# Nanobody edits at an acidic site on a Halolamina BsuPI domain

A glutamate on a short acidic loop marks this site on the intracellular proteinase inhibitor BsuPI domain-containing protein from Halolamina. All structures and effects on binding described here came from computation, not from experiment.

Target sequence: MLETSLRSQRRDGALAFDLTVENRGDDPVELTFPDAQRLRVSLYPADADGEAAPIWRSDADRMFAQVLGSETIPAGESVTFSTAWKEPEPGEYHAVGEMTCQDRDVTAEETVLI

Starting nanobody (VHH): ELQLVESGGGLVQAGGSLTVSCAASGFIFKFYSFGWSRQAPGKERELVAYIRSSGRTEYEDTVKGRFTISRDNAKNTLYLQMNSLKPEDTAMYYCARRAPYASNRFYWGQGTQVTVSG

Predicted starting complex, target first:
Amino acid sequence: MLETSLRSQRRDGALAFDLTVENRGDDPVELTFPDAQRLRVSLYPADADGEAAPIWRSDADRMFAQVLGSETIPAGESVTFSTAWKEPEPGEYHAVGEMTCQDRDVTAEETVLI
Amino acid sequence: ELQLVESGGGLVQAGGSLTVSCAASGFIFKFYSFGWSRQAPGKERELVAYIRSSGRTEYEDTVKGRFTISRDNAKNTLYLQMNSLKPEDTAMYYCARRAPYASNRFYWGQGTQVTVSG
């Protein structure tokens, strides 16, 4: 029902990440959130596994307003959420992007070479 | 889009063998570690076997030597071979994918019933 993709590209010296979520179903999808955060991106070295700590996480040292929220994705529509690694270092990485919603697992992954 | 679908459960006589499997989709299988958990009626769910992305395995003491967890990264499939089954092994068996980032959290499948009679 939901289709997800994670893309990265260099933008103004940073490495930008875009998570796109498409509702291919016939009904709206509502996602609920415990705070203002919507997207988390975690980077791992290409040969690490998911048990290792990420070398970078988009929400490290960030604060989010503690307000409940929701995002509704109408049938047939897409939404895109973005974040950036402002001082990227060269290397090959495994990127995991996820929405921080409570209701379901909304994730995408990409191999990143920079 | 994460899916974990267990199969292969059934009724087996004590002393018998059974293999359960878990088909995974919606994520890059080889990146993750997996486990098999079980829950018997009236008991808490317990992790009985664990396999890392590297292939290294760990087992709960009560199943060591009888159960073998394995993974096939090419088929995105996790297996649990259960030998020398006992009535105490009767439980719902769940495929579990570890959450990333050195977490103790797991995402679970729907489970497959294993019943050991005799």
């Amino acid at each position: 029902m939901l289709e997800t993709s994670l893309r990265s590209q260099r933008r103004d010296g940073a490495l930008a990440f875009d998570l796109t979520v498409e509702n291919r179903g016939d009904d709206p999808v509502e996602l609920t959130f415990p705070d203002a955060q919507r997207l988390r991106v975690s980077l791992y070295p290409a040969d690490a596994d998911g048990e290792a700590a990420p070398i970078w996480r988009s929400d490290a040292d960030r604060m989010f307003a503690q307000v409940l929220g929701s995002e509704t994705i109408p049938a047939g529509e897409s939404v895109t959420f973005s974040t950036a690694w402002k001082e990227p270092e060269p290397g090959e990485y495994h990127a995991v992007g996820e929405m921080t919603c409570q209701d379901r697992d909304v994730t995408a992954e990409e191999t990143v070479l920079i | 889009e994460l899916q974990l679908v267990e199969s292969g459960g059934g009724l087996v006589q004590a002393g018998g063998s059974l293999t359960v499997s878990c088909a995974a989709s919606g994520f890059i299988f080889k990146f993750y570690s997996f486990g098999w958990s079980r829950q018997a009626p009236g008991k808490e769910r317990e992790l009985v076997a664990y396999i890392r992305s590297s292939g290294r395995t760990e087992y709960e003491d009560t199943v060591k030597g009888r159960f073998t967890i394995s993974r096939d990264n090419a088929k995105n499939t996790l297996y649990l071979q259960m030998n020398s089954l006992k009535p105490e092994d009767t439980a719902m068996y769940y495929c579990a994918r570890r959450a990333p980032y050195a977490s103790n959290r797991f995402y679970w499948g729907q489970g497959t019933q294993v019943t050991v009679s005799g």

Residues are numbered sequentially along each chain, not by an antibody convention. The loop glutamate, target E51, initially formed salt bridges with binder R52 and R98 and hydrogen bonds with binder S33 and Y50. Binder F31 lay between that loop and the target's strands, while binder I28 and Y32 met target E109. Each step was made on the best design so far, called the reference, and was compared with it.

## Step 1: S33->R/R98->H/Y107->L

The S33->R/R98->H/Y107->L variant scored below the starting design and was dropped. Binder S33 in CDR1 and R98 in CDR3 had both engaged target E51, and Y107 in CDR3 had rested on target D105. The variant could not be placed reliably, so its contacts were unknown. Disturbing the polar groups around the glutamate was one plausible cause.

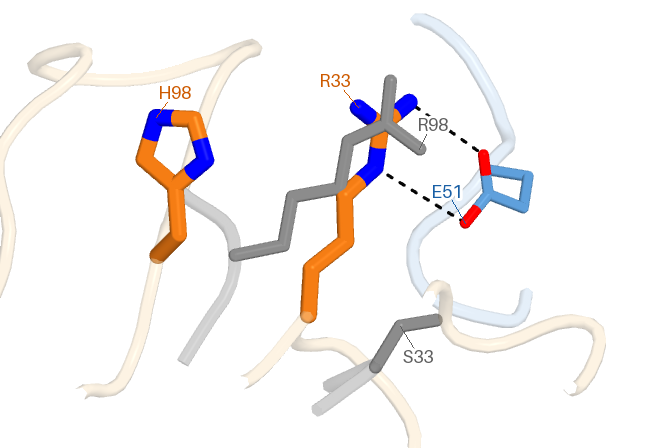
Binder edits S33->R/R98->H near target E51, with old side chains gray, new ones orange and target residues blue. Dashes in these pictures mark polar contacts in a single prediction; the text follows the consensus of the predictions, so the two can differ.

## Step 2: Y32->W/P100->L

Predicted affinity was essentially unchanged by Y32->W/P100->L, and the reference stayed. In CDR1, tryptophan preserved the tyrosine's packing and hydrogen bond with target E109. In CDR3, proline had only grazed target Y44 and G50, whereas leucine packed against target Y44 and V96. Binder Y50 also gained packing on target E51, but these added contacts brought no net benefit.

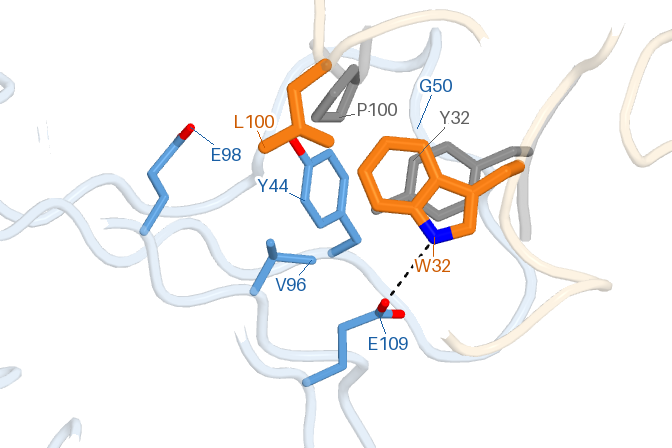
Binder edits Y32->W/P100->L with target Y44, G50, V96, E98 and E109.

## Step 3: S53->N/A99->E/Y101->V

With S53->N/A99->E/Y101->V, the nanobody was expected to be a weaker binder, and the edits were discarded. Binder S53 in CDR2 had hydrogen-bonded to target D49. In CDR3, A99 had no stable partner, while Y101 had a backbone bond to target G50 and lay against target A53 and P54. No dependable complex emerged. Added negative charge near an acidic loop, or the loss of aromatic surface, may have contributed.

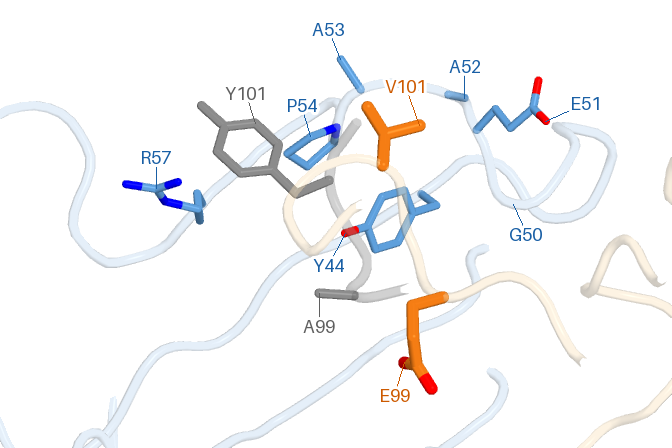
Binder edits A99->E/Y101->V with target Y44, G50, E51, A53 and P54.

## Step 4: Y50->R

The single edit Y50->R decreased predicted affinity and was not kept. The CDR2 tyrosine had hydrogen-bonded to target E51, and with arginine the binding geometry became uncertain. Although arginine can pair with glutamate, binder R52 and R98 already did so, and another positive side chain may have crowded or repelled them.

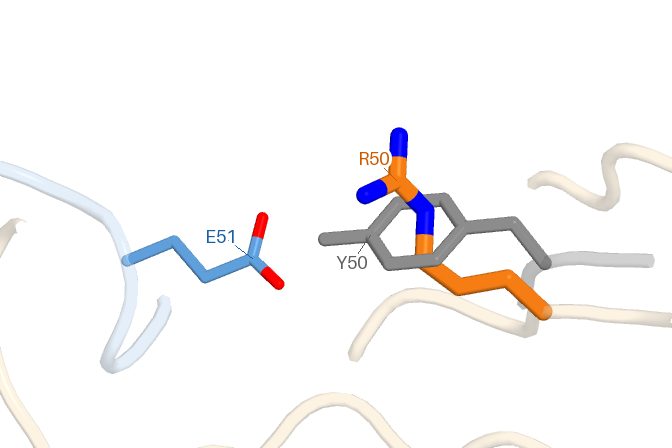
Binder edit Y50->R beside target E51.

## Step 5: F31->W/S33->I/R52->D

The design carrying F31->W/S33->I/R52->D was predicted to bind more weakly and was set aside. Binder F31 in CDR1 had nestled among target Y44, A48, D49, G50 and H94, while binder S33 and R52 had held target E51. The new contacts could not be established. Each edit was a possible cause: tryptophan is bulkier, isoleucine lacks a hydroxyl, and aspartate reverses the charge of a salt-bridge partner.

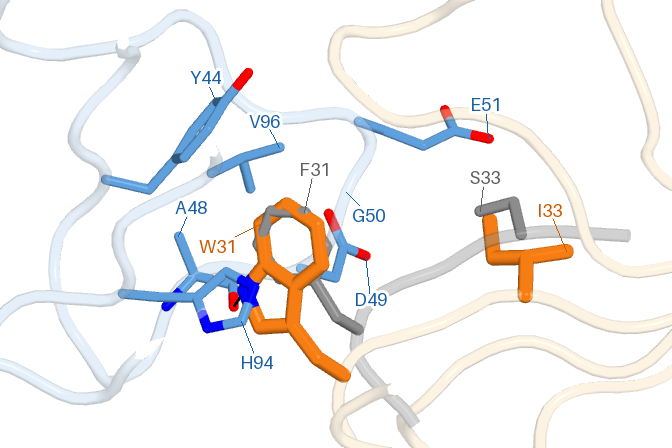
Binder edits F31->W/S33->I with target Y44, D49, G50, E51 and H94.

## Step 6: G26->N/P100->V

G26->N/P100->V scored below the reference, which remained the starting design. Binder G26 in CDR1 had made no lasting target contact, and P100 had only brushed target Y44 and G50. These sparse contacts did not explain the result, and the variant had no trustworthy placement. Glycine and proline both influence backbone shape, so altered loop conformations were possible.

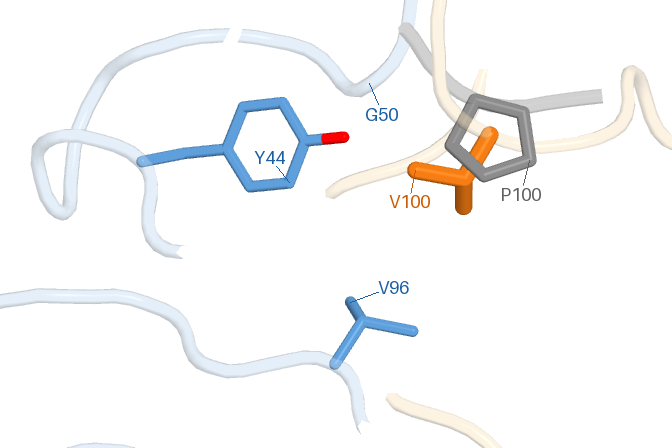
Binder edit P100->V with target Y44, G50 and V96.

## Step 7: R98->K/P100->L

Predicted affinity increased with R98->K/P100->L, and this variant became the reference. Binder K98 only skimmed target E51, giving up the arginine's salt bridge and packing. Binder L100, however, reached target V96, a nonpolar strand residue well suited to leucine. That contact may have helped, but the same leucine had brought no net gain in step 2, so neither edit could be credited alone.

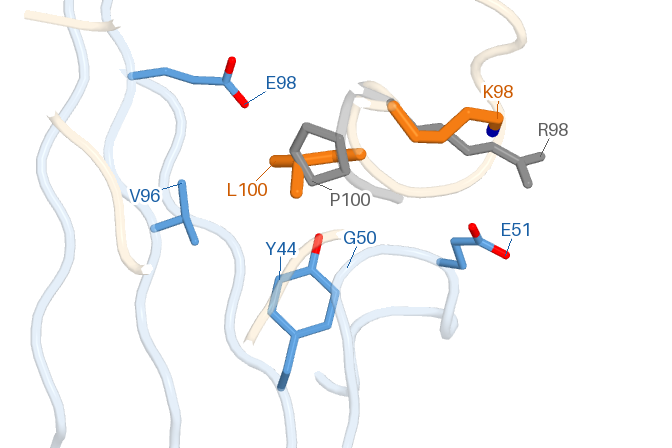
Binder edits R98->K/P100->L with target Y44, G50, E51, V96 and E98.

## Step 8: I28->T/R52->K

The I28->T/R52->K variant was expected to be a weaker binder and was not adopted. In CDR1, threonine retained the packing on target H94 and the backbone bond to target E109, and added a further hydrogen bond to that glutamate. In CDR2, lysine lost the arginine's salt bridge to target E51, and binder Y101 stopped packing there. A looser hold on E51 seemed the likelier cause.

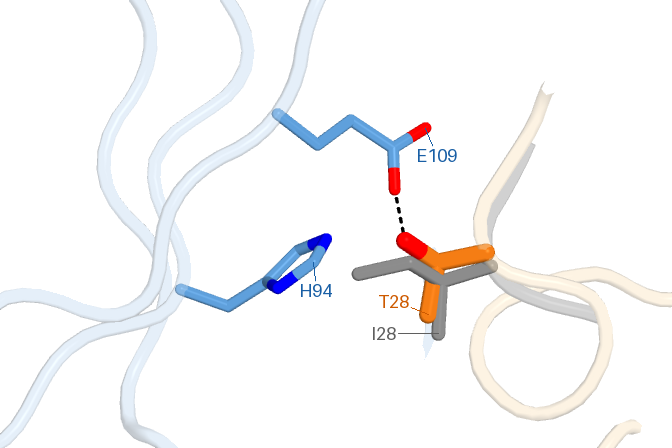
Binder edit I28->T with target H94 and E109.

## Step 9: F31->D/L100->D

F31->D/L100->D scored far below the reference and was rejected. Binder F31 had packed against the target loop, Y44 and H94, and binder L100 against target V96. No reliable arrangement was found for the variant. Aspartate is costly to bury and is repelled by nearby acids, so it probably suited neither the nonpolar patch nor its surroundings.

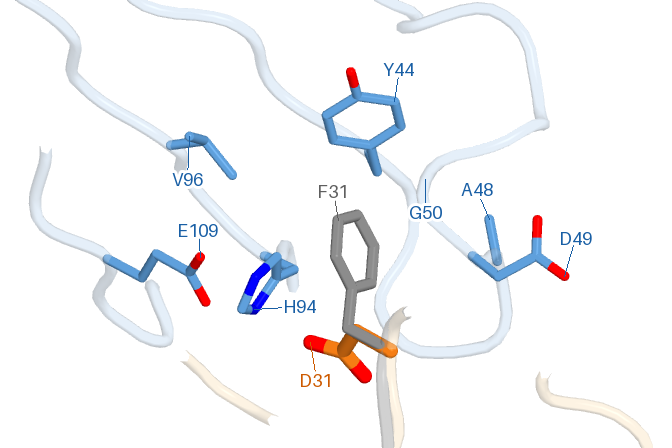
Binder edit F31->D, overlaid on the reference pose, with target Y44, D49, G50, H94 and V96.

## Step 10: Y32->W/S33->G

After Y32->W/S33->G, predicted affinity decreased sharply, and the reference stood. Binder Y32 and S33 had hydrogen-bonded to target E109 and E51, respectively; the contacts of their replacements were unresolved. Because tryptophan had been tolerated in step 2, suspicion fell on glycine, which removes the serine hydroxyl and loosens the backbone.

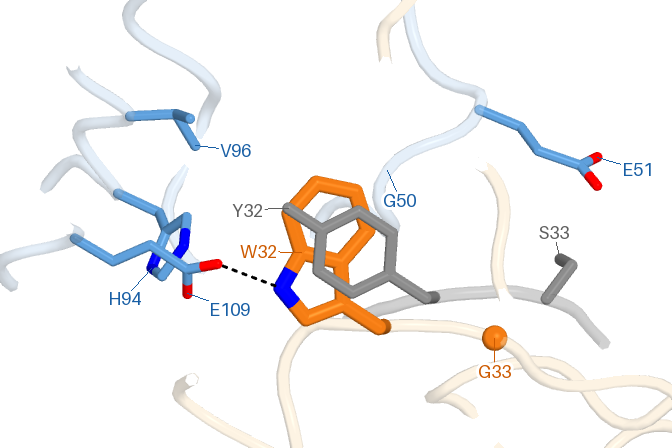
Binder edits Y32->W/S33->G with target G50, E51, H94, V96 and E109.

## Step 11: S33->H/L100->I

The nanobody with S33->H/L100->I was predicted to bind much more weakly and was discarded. Binder S33 had bonded to target E51 and binder L100 had touched target V96, but the variant gave no convincing complex. Histidine may have been too large for the serine's place, and isoleucine branches closer to the backbone than leucine. Their effects could not be separated.

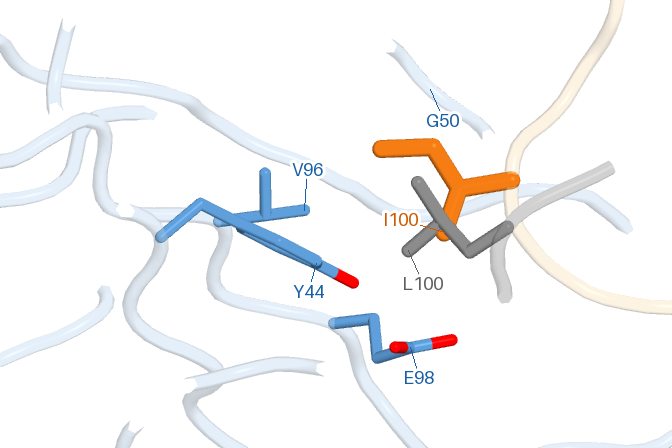
Binder edit L100->I with target Y44, G50, V96 and E98.

## Step 12: F27->R/I28->V

The CDR1 pair F27->R/I28->V scored below the reference and was not retained. Binder F27 had scarcely reached target E109, whereas I28 had packed on target H94 and E109. The variant's position on the target was uncertain. Valine offers less packing surface, and replacing the phenylalanine may have removed internal support for the loop.

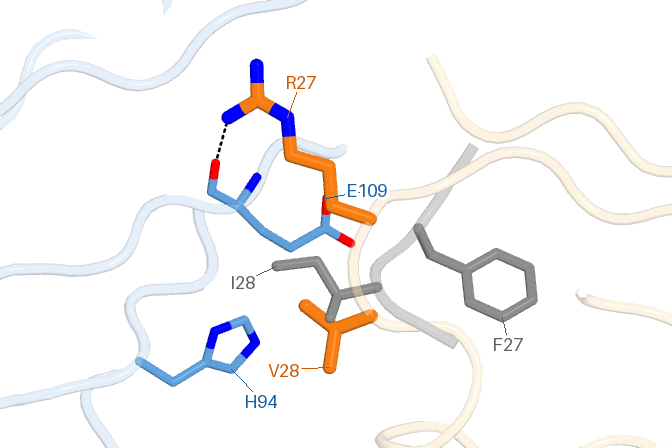
Binder edits F27->R/I28->V with target H94 and E109.

## Step 13: I28->T/S53->G/S54->N

I28->T/S53->G/S54->N was predicted to bind more tightly, and all three edits were carried forward. Binder T28 again added a hydrogen bond to target E109. In CDR2, G53 replaced the serine's contacts to target D49 with a backbone hydrogen bond, and N54 made another from a previously unengaged position. Backbone amides are good partners for a carboxylate, which may have favored this turn.

Elsewhere, binder E1 gained a bond to the backbone of target L2 and a salt bridge with target R104, and binder L2 packed on target D105. Binder Y101 lost its backbone bond to target G50 and its packing on target E51 and A52. The gain could not be assigned to one edit.

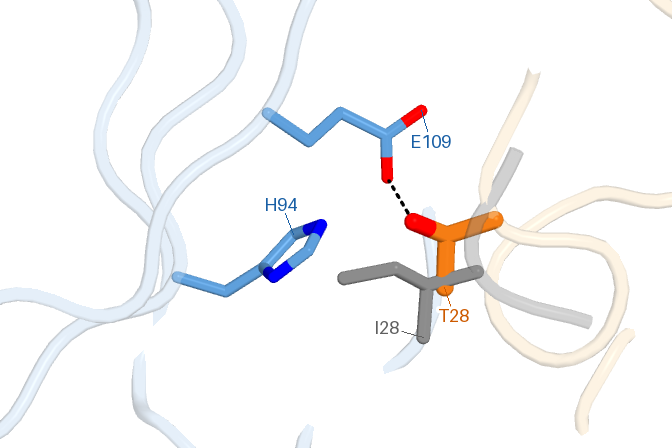
Binder edit I28->T beside target H94 and E109.

## Step 14: T28->R/N54->K/L100->I

Predicted affinity decreased with T28->R/N54->K/L100->I, leaving the reference in place. Binder R28 hydrogen-bonded to target H94 and T111 but kept only the backbone bond to target E109. Binder K54 retained its backbone bond to target D49 and added packing, while I100 touched target V96 but no longer G50. Binder E1 lost its bonds to target L2 and R104, and binder Y101 gained packing on target R57. This mixture identified no clear cause.

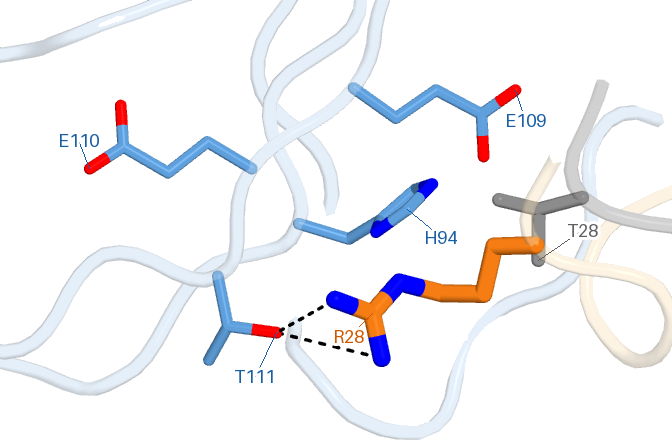
Binder edit T28->R with target H94, E109, E110 and T111.

## Step 15: Y32->W

On its own, Y32->W scored above the reference and replaced it. Tryptophan kept the hydrogen bond and packing with target E109 and also reached target V96. Its larger ring probably helped by covering nonpolar surface while still offering a hydrogen-bond donor. Binder Y101 gained packing on target R57. The improvement came even though binder E1 left target L2 and R104 and approached the like-charged target E3.

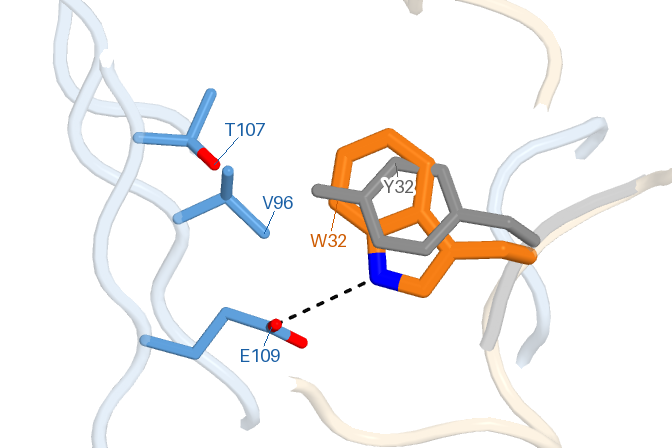
Binder edit Y32->W with target V96, T107 and E109.

## Step 16: F31->M/W32->Y

The F31->M/W32->Y variant was expected to be a far weaker binder and was dropped. Binder F31 had contacted target Y44, D49, G50, H94 and V96, and binder W32 had spanned target V96 and E109. The variant could not be positioned with confidence. Since tyrosine had supported a defined complex in earlier references, much of the loss probably came from exchanging the flat phenyl ring for flexible methionine.

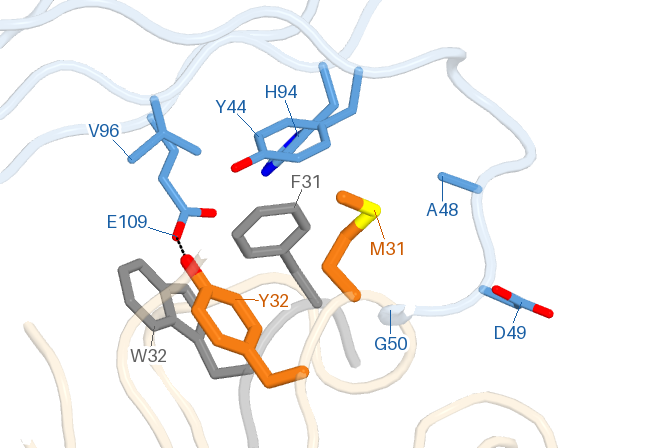
Binder edits F31->M/W32->Y with target Y44, G50, H94, V96 and E109.

## Step 17: F34->L/E58->K

With F34->L/E58->K, predicted affinity increased, and both edits were kept. Neither binder position, 34 in CDR1 or 58 in CDR2, contacted the target steadily before or after. However, binder S33 and Y50 gained packing on target E51, binder R52 formed a salt bridge with target D49, and binder E1 no longer sat near target E3. The effect was presumably indirect, through internal repacking or a more positive charge opposite an acidic target.

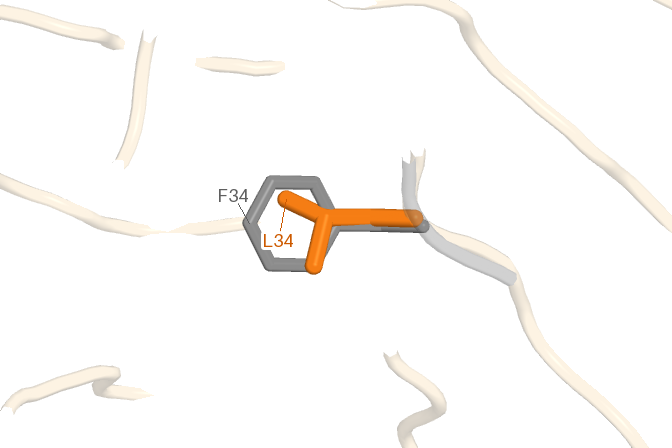
Binder edit F34->L, with no target residue close enough to be drawn.

## The resulting design

The design from step 17 was the best overall. It scored far above the start, and its interface was predicted with confidence. It carried I28->T/Y32->W/F34->L/S53->G/S54->N/E58->K/R98->K/P100->L.

Final nanobody: ELQLVESGGGLVQAGGSLTVSCAASGFTFKFWSLGWSRQAPGKERELVAYIRGNGRTKYEDTVKGRFTISRDNAKNTLYLQMNSLKPEDTAMYYCARKALYASNRFYWGQGTQVTVSG

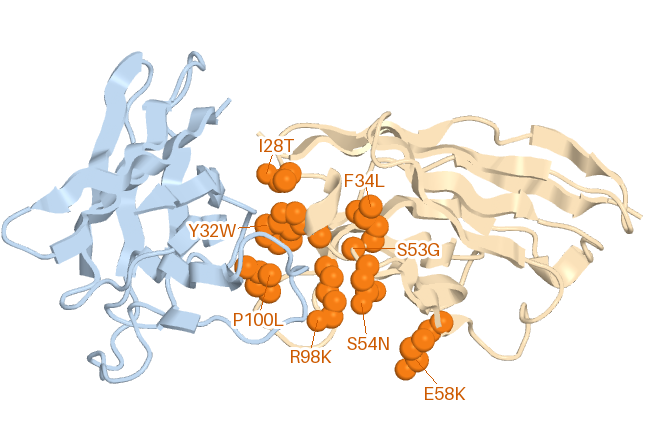
The whole final complex, with the target pale blue, the binder pale orange and side chains that differ from the start as orange spheres.

## What this target wants from a binder

The predictions favored aromatic and nonpolar side chains over target Y44, H94 and V96: phenylalanine at binder position 31, tryptophan at 32 and leucine at 100. Only the tryptophan's benefit was shown in isolation. Beside them, binder T28 offered a small hydrogen-bonding partner to target E109.

At the acidic loop, the predictions favored closely fitted donors. Binder S33 and Y50 presented hydroxyls to target E51, binder R52 lay against that glutamate while pairing with target D49, and the binder backbone at G53 and N54 also bonded to D49. CDR3 completed the interface, with R97 pairing with target D105, Y107 resting on target R104 and D105, and Y101 contacting target R40, S42, R57 and E98.

The predictions argued against replacing binder F31, S33, Y50 or R52, and against adding acidic residues to the binding face, although most of that evidence came from combined edits. Positive charge was not enough by itself: arginine at binder position 50 lowered predicted affinity, whereas the lysine retained at position 58 made no steady contact with the target.